Side-chain chemistry at a nanobody interface with an ArsR family regulator

A protein surface that mixes acidic side chains with exposed hydrocarbon poses a double problem: a binder must cover the nonpolar groups while leaving the carboxylates either solvated or hydrogen bonded. The site considered here, on a bacterial DNA-binding transcriptional regulator of the ArsR family, is such a surface. All structures, and all verdicts on whether a mutation strengthens, weakens or maintains binding, are computed rather than measured.

The target sequence is: MARPRREADAEPIDLLLHALGDPTRRRMIERLGQRPHAVSALADLAGITLTAVGQHIRVLEEAGLVTSSKLGRVRSCQLDHGGLKIVEQWLSARRSAWDRRLDALGSVLSGQ

The starting nanobody is: QVQLVESGGGLVQAGDSLRLSCAASGRTFSDYPIGWFRQALGKEREFVAVITFSGKFAYYTDSVKGRFTISRDNAKNTVYLQMNSLKPEDTAVYYCARRKTKGINGIFDEEGYAYWGQGTQVTVSS

Numbering is sequential along each chain, and residues belong to the binder unless assigned to the target. Initially, T52, F53 and S54 of CDR2 gather around target E62, while I104 of CDR3 lies against target P12, L15, L16, A63 and I86. Each design is made from, and compared with, the best so far, called the reference.

Given F53P in CDR2 and N105A in CDR3, predicted binding drops sharply. F53 originally rests against target R58 and E62 and makes a backbone hydrogen bond to the latter, while N105 hydrogen bonds to target G64, D80 and G83. Proline lacks a backbone NH and alanine a polar side chain, so either could be responsible, but the variant cannot be placed reliably.

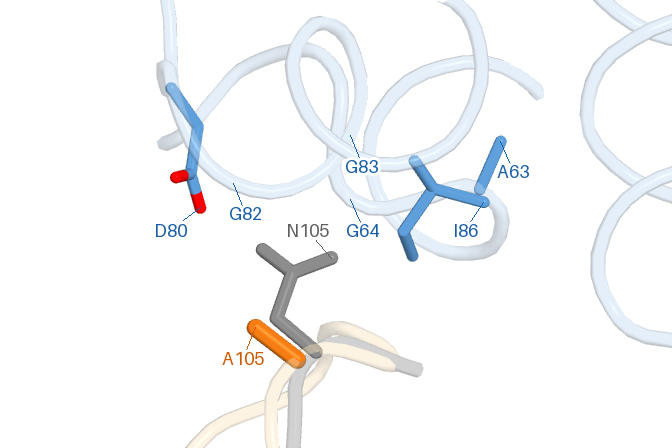
N105A laid onto the earlier pose near target G64, D80 and G83, with the old side chain gray, the new one orange and target residues blue. In every panel, a dashed line is a polar contact in that particular model; the discussion ignores those that don't recur across predictions.

The design with F57Y in CDR2 and N105V is predicted to bind more tightly than the reference. Y57 keeps the contact with target L15, and valine exchanges the asparagine's hydrogen bonds for packing against target G82 and I86, the latter no longer touched by I104. Those bonds appear dispensable, although neither mutation can be credited alone. Both are carried forward.

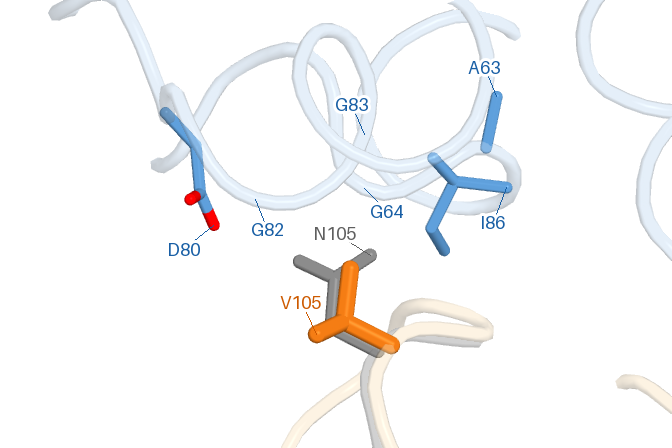
N105V beside target D80, G82 and I86.

If the binder takes on R99H and F108Y in CDR3, its engagement is expected to be enhanced. Position 99 has no lasting target contact before or after, and Y108 covers target P12 as phenylalanine does. Since I104 also loses target L15 and V105 loses target I86, the contacts do not explain the gain. Both mutations enter the reference.

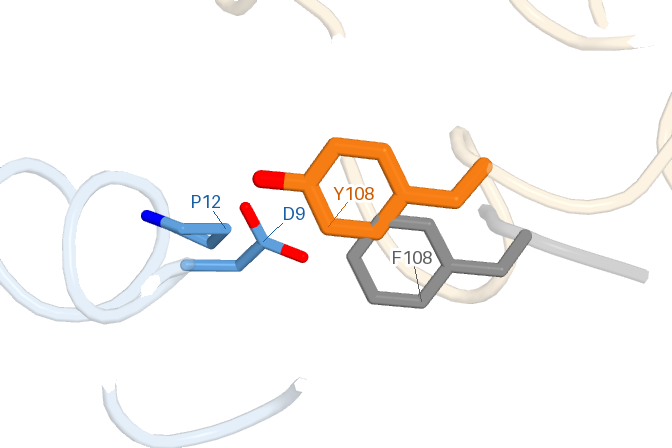
F108Y beside target D9 and P12.

With Y57Q and Y108N, modelled binding falls. Y57 lies against target D14 and L15 in the reference, whereas glutamine only grazes target A10 and L15. N108 lets go of target P12, the pose shifts, and Y59 loses a hydrogen bond to target D14. Amides seem poor substitutes for broad rings over this largely nonpolar patch.

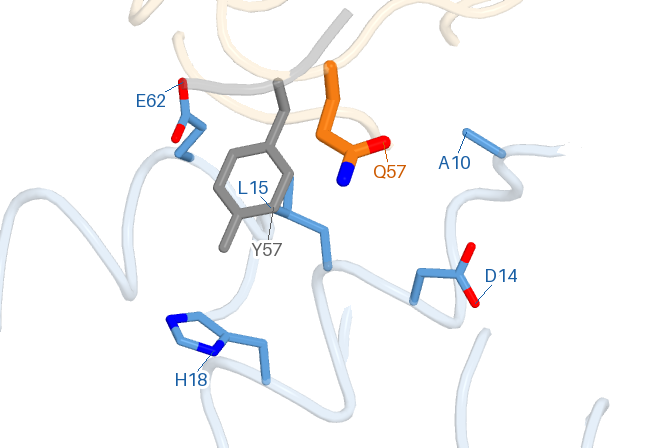
Y57Q near target A10, D14 and L15.

G103L, in CDR3, gives a design predicted to bind far more loosely. The glycine just brushes target E61, E62 and G64, and no dependable complex emerges with leucine. There may be no room for a side chain, or the loop may need a backbone conformation that glycine adopts easily.

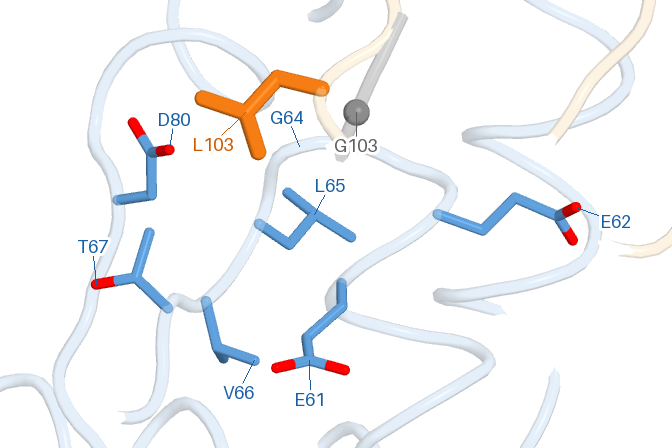
G103L laid onto the earlier pose near target E61, E62 and G64.

Should the binder acquire A58N in CDR2 and V105L, its computed engagement is impaired. Neither residue at 58 holds a stable contact. Leucine keeps target G82 and reaches target I86, and Y108 gains target A10, so the added packing leaves the decline unexplained.

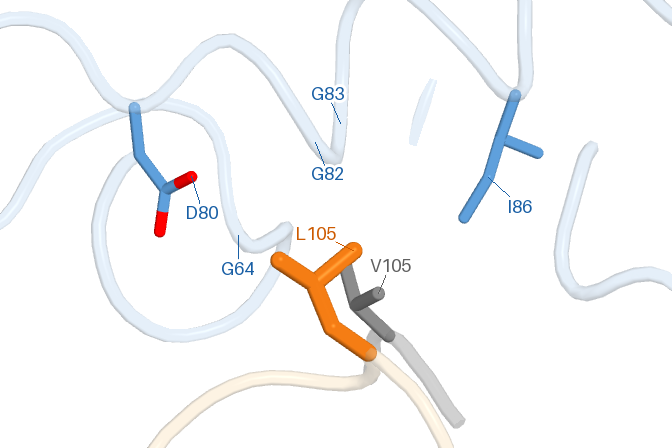
V105L beside target G82 and I86.

Predicted binding drops given F53V and I104V. The phenylalanine spans target R58, E61 and E62, where valine offers only a backbone hydrogen bond to target E62. V104 retains its own backbone bond and target A63 but trades target L16 for P12. Both side chains shrink, and either loss of surface could matter.

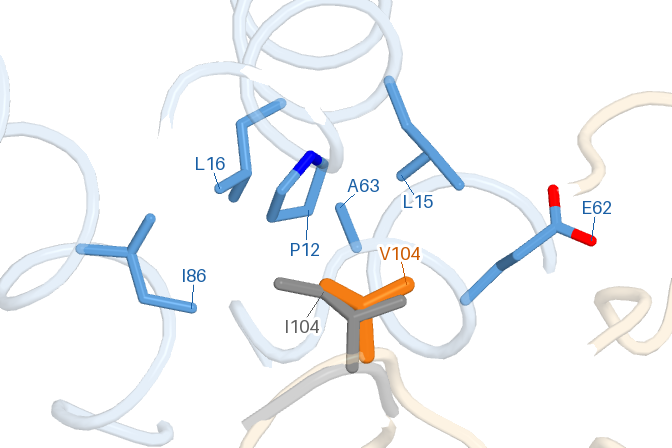
I104V among target P12, L16, E62 and A63.

F53I alone is also predicted to be looser than the reference. Isoleucine touches target E62 and bonds to it through the backbone but misses target R58 and E61. This isolates position 53 and suggests that a flat ring covers the aliphatic stems of these charged helical residues better than a branched chain does.

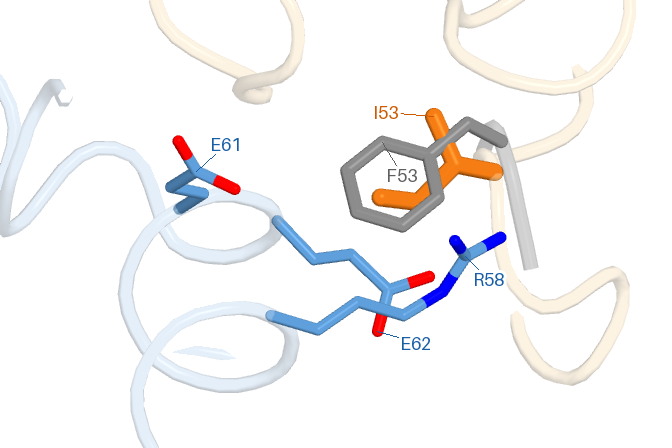
F53I beside target R58, E61 and E62.

If the binder takes on I34M in CDR1 and V105N, engagement is expected to be preserved. Position 34 makes no persistent contact in either form, and asparagine meets target G82 as valine does, although I104 loses its backbone bond to target E62. Position 105 apparently need not be hydrophobic. The reference is unchanged.

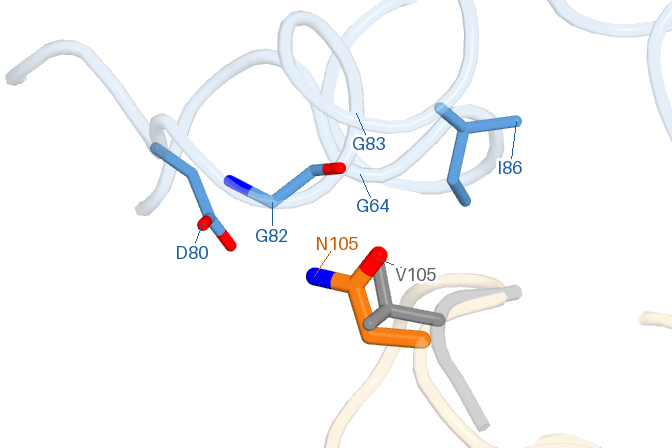
V105N near target D80, G82 and G83.

Given Y59R in CDR2, modelled binding declines. Tyrosine lies along target E11 and P12 and hydrogen bonds to the target's E11 backbone and D14. Arginine replaces all this with a salt bridge to target D14, and a presumably solvent-exposed ion pair seems not to repay the lost packing.

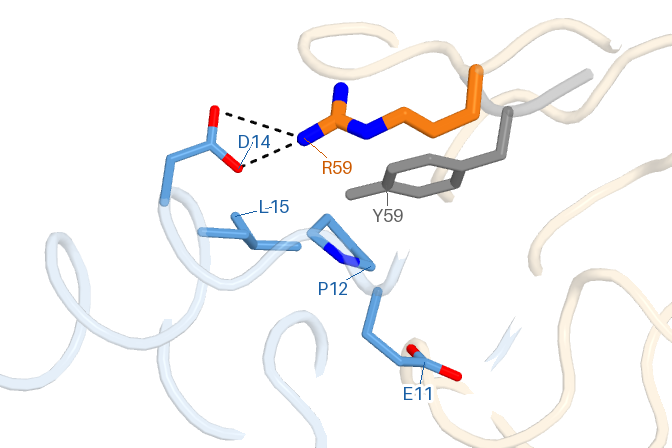
Y59R beside target E11, P12 and D14.

The I104F design is predicted to be far looser than the reference. Isoleucine here contacts target L16 and A63 and pairs its backbone with that of target E62. Phenylalanine additionally reaches target P12, L15 and I86, and K102 gains a salt bridge to target E61, but the backbone bond disappears. The ring may lift the loop from its seat even as it touches more residues.

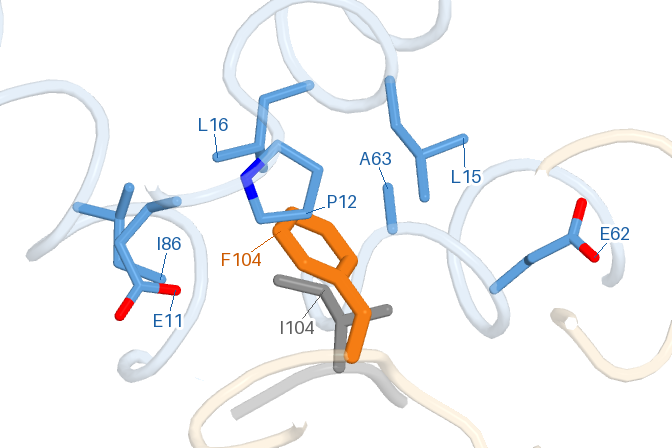
I104F among target P12, L15, L16, A63 and I86.

When the binder takes on Y59M, its computed engagement is enhanced. Methionine gives up the tyrosine's hydrogen bonds and lies along target A10, E11 and P12. Y57 now also reaches target A10, and A58 forms a backbone-to-backbone hydrogen bond with that residue. A slimmer, flexible side chain plausibly lets the two main chains approach. This design becomes the reference.

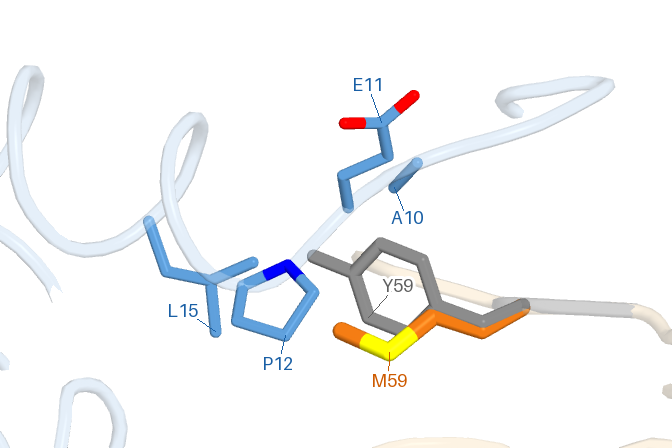
Y59M near target A10, E11 and P12, with the old binder laid onto the new pose.

Predicted binding falls steeply with I104L and Y108N. Leucine touches target P12, L15 and A63, just as isoleucine does in the current reference, yet lacks the backbone bond to target E62. N108 again leaves target P12. Branching at 104 may help set the loop's geometry, but its effect cannot be separated from the loss of the ring.

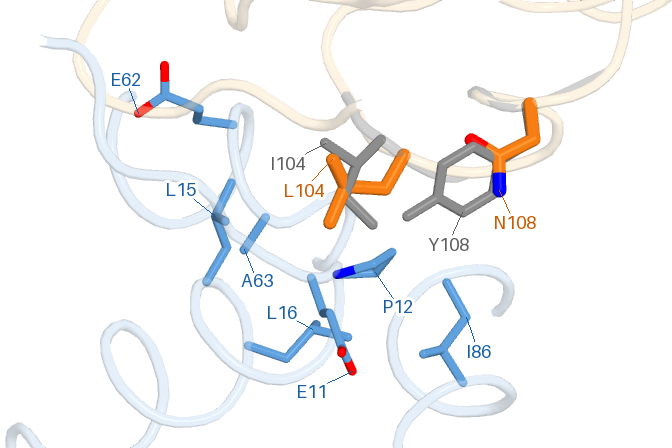
I104L and Y108N near target P12, L15, E62 and A63.

The reversions Y57F and M59Y together are predicted to loosen binding. F57 contacts target D14, L15 and H18, while Y59 meets target P12 and hydrogen bonds to target D14. Both lose target A10, as does the A58 backbone, which supports the inference that closeness to this target loop matters.

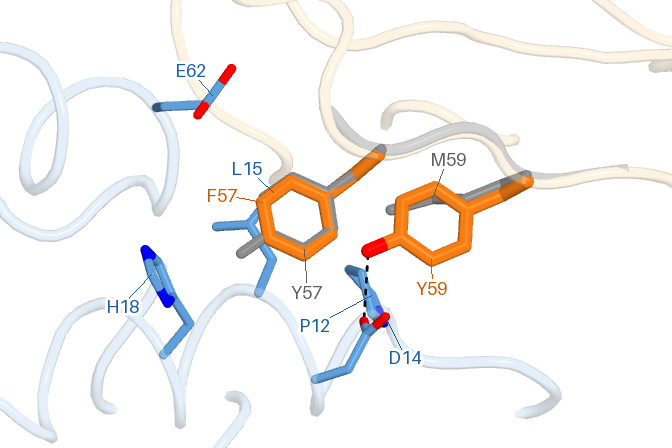
M59Y and Y57F near target P12, D14, L15 and H18, with the old binder laid onto the new pose.

With T101N in CDR3, engagement is expected to be preserved. Neither threonine nor asparagine settles against the target, consistent with a position outside the interface, and the reference keeps T101.

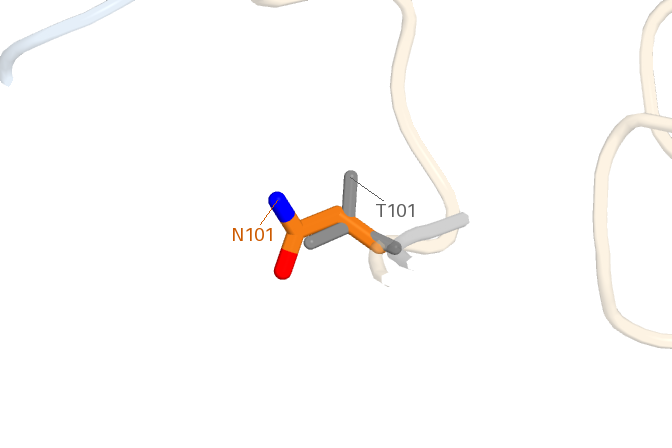
T101N, with no target residue close enough to be drawn.

Given F53K and I104H, modelled binding drops greatly. The mutations remove the ring over target R58 and E62 and the aliphatic group against target P12, L15 and A63. No trustworthy arrangement is found, so repulsion of lysine by target R58 and the cost of burying a polar histidine remain conjectures.

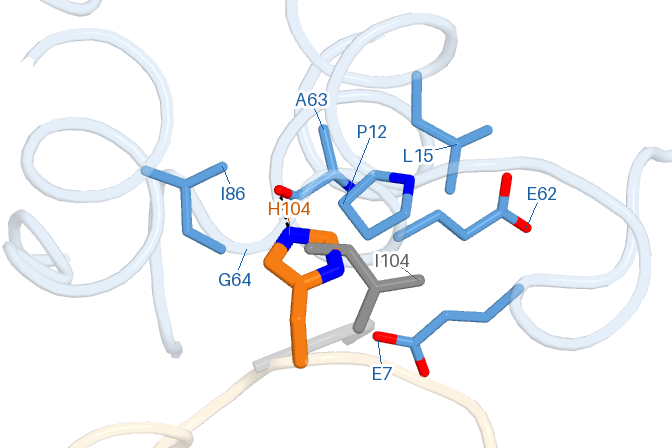
I104H near target P12, L15, E62 and A63.

The design combining K56D in CDR2 with M59Y is predicted to be weaker than the reference. K56 only skims target E7, whereas aspartate contacts target R3. Tyrosine covers the same residues as methionine, but Y57 and the A58 backbone again lose target A10. This recurrence points toward position 59, without excluding a cost from K56D.

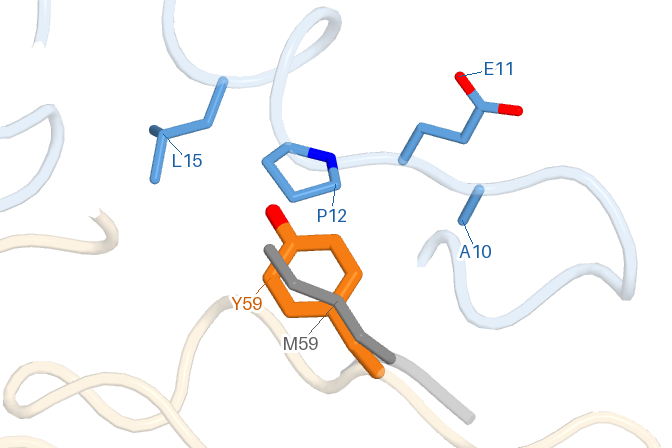
M59Y beside target A10, E11 and P12.

If the binder takes on I104W and Y108H, its engagement is expected to be severely impaired. Tryptophan keeps target P12 and L15 but loses target A63 and the backbone bond to target E62, while histidine fails to hold target P12. The indole is probably too bulky, though both mutations may contribute.

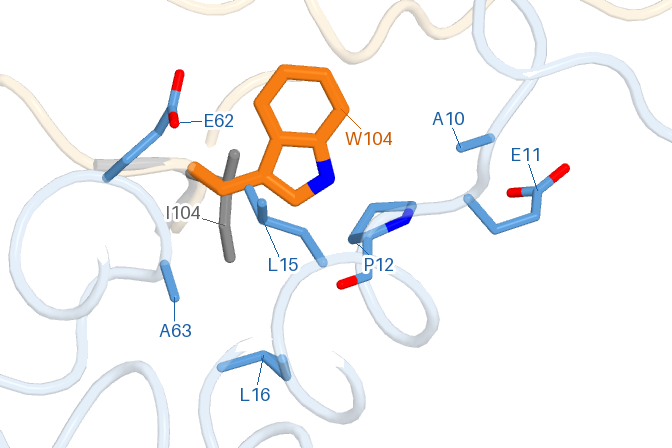
I104W among target P12, L15, E62 and A63.

The best design overall is the one produced by Y59M. It carries F57Y, Y59M, R99H, N105V and F108Y, has a confidently modelled interface, and is predicted to bind far better than the starting nanobody.

Its sequence is: QVQLVESGGGLVQAGDSLRLSCAASGRTFSDYPIGWFRQALGKEREFVAVITFSGKYAMYTDSVKGRFTISRDNAKNTVYLQMNSLKPEDTAVYYCARHKTKGIVGIYDEEGYAYWGQGTQVTVSS

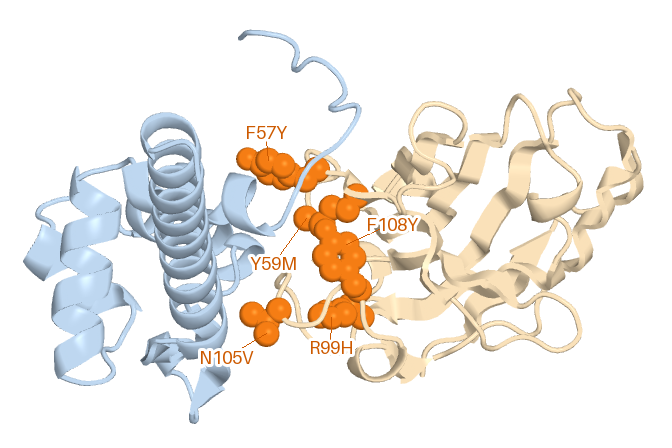
The whole final complex, with the target pale blue, the binder pale orange and side chains that differ from the start as orange spheres.

The predictions favor a binder that surrounds target E62 with hydrogen bonds, from T52, S54 and the backbone of I104, and covers the neighboring hydrocarbon with closely fitting side chains. They prefer phenylalanine at 53 across target R58 and E62, and isoleucine at 104 against target P12, L15 and A63, preceded by glycine at 103. Along the target loop from A10 to P12 they favor flexible, nonpolar methionine at 59, which accompanies backbone pairing by A58. Tyrosines at 57 and 108 and a compact valine or asparagine at 105 also suit the site, although the evidence comes only from paired mutations.

The same predictions argue against an aromatic ring at 104, a bulky residue at 103, loss of the rings at 53, 57 or 108, and trading the packing at 59 for a salt bridge. In these models, additional contacts are a poorer guide to improvement than side chains that fit while leaving the main-chain hydrogen bonds intact.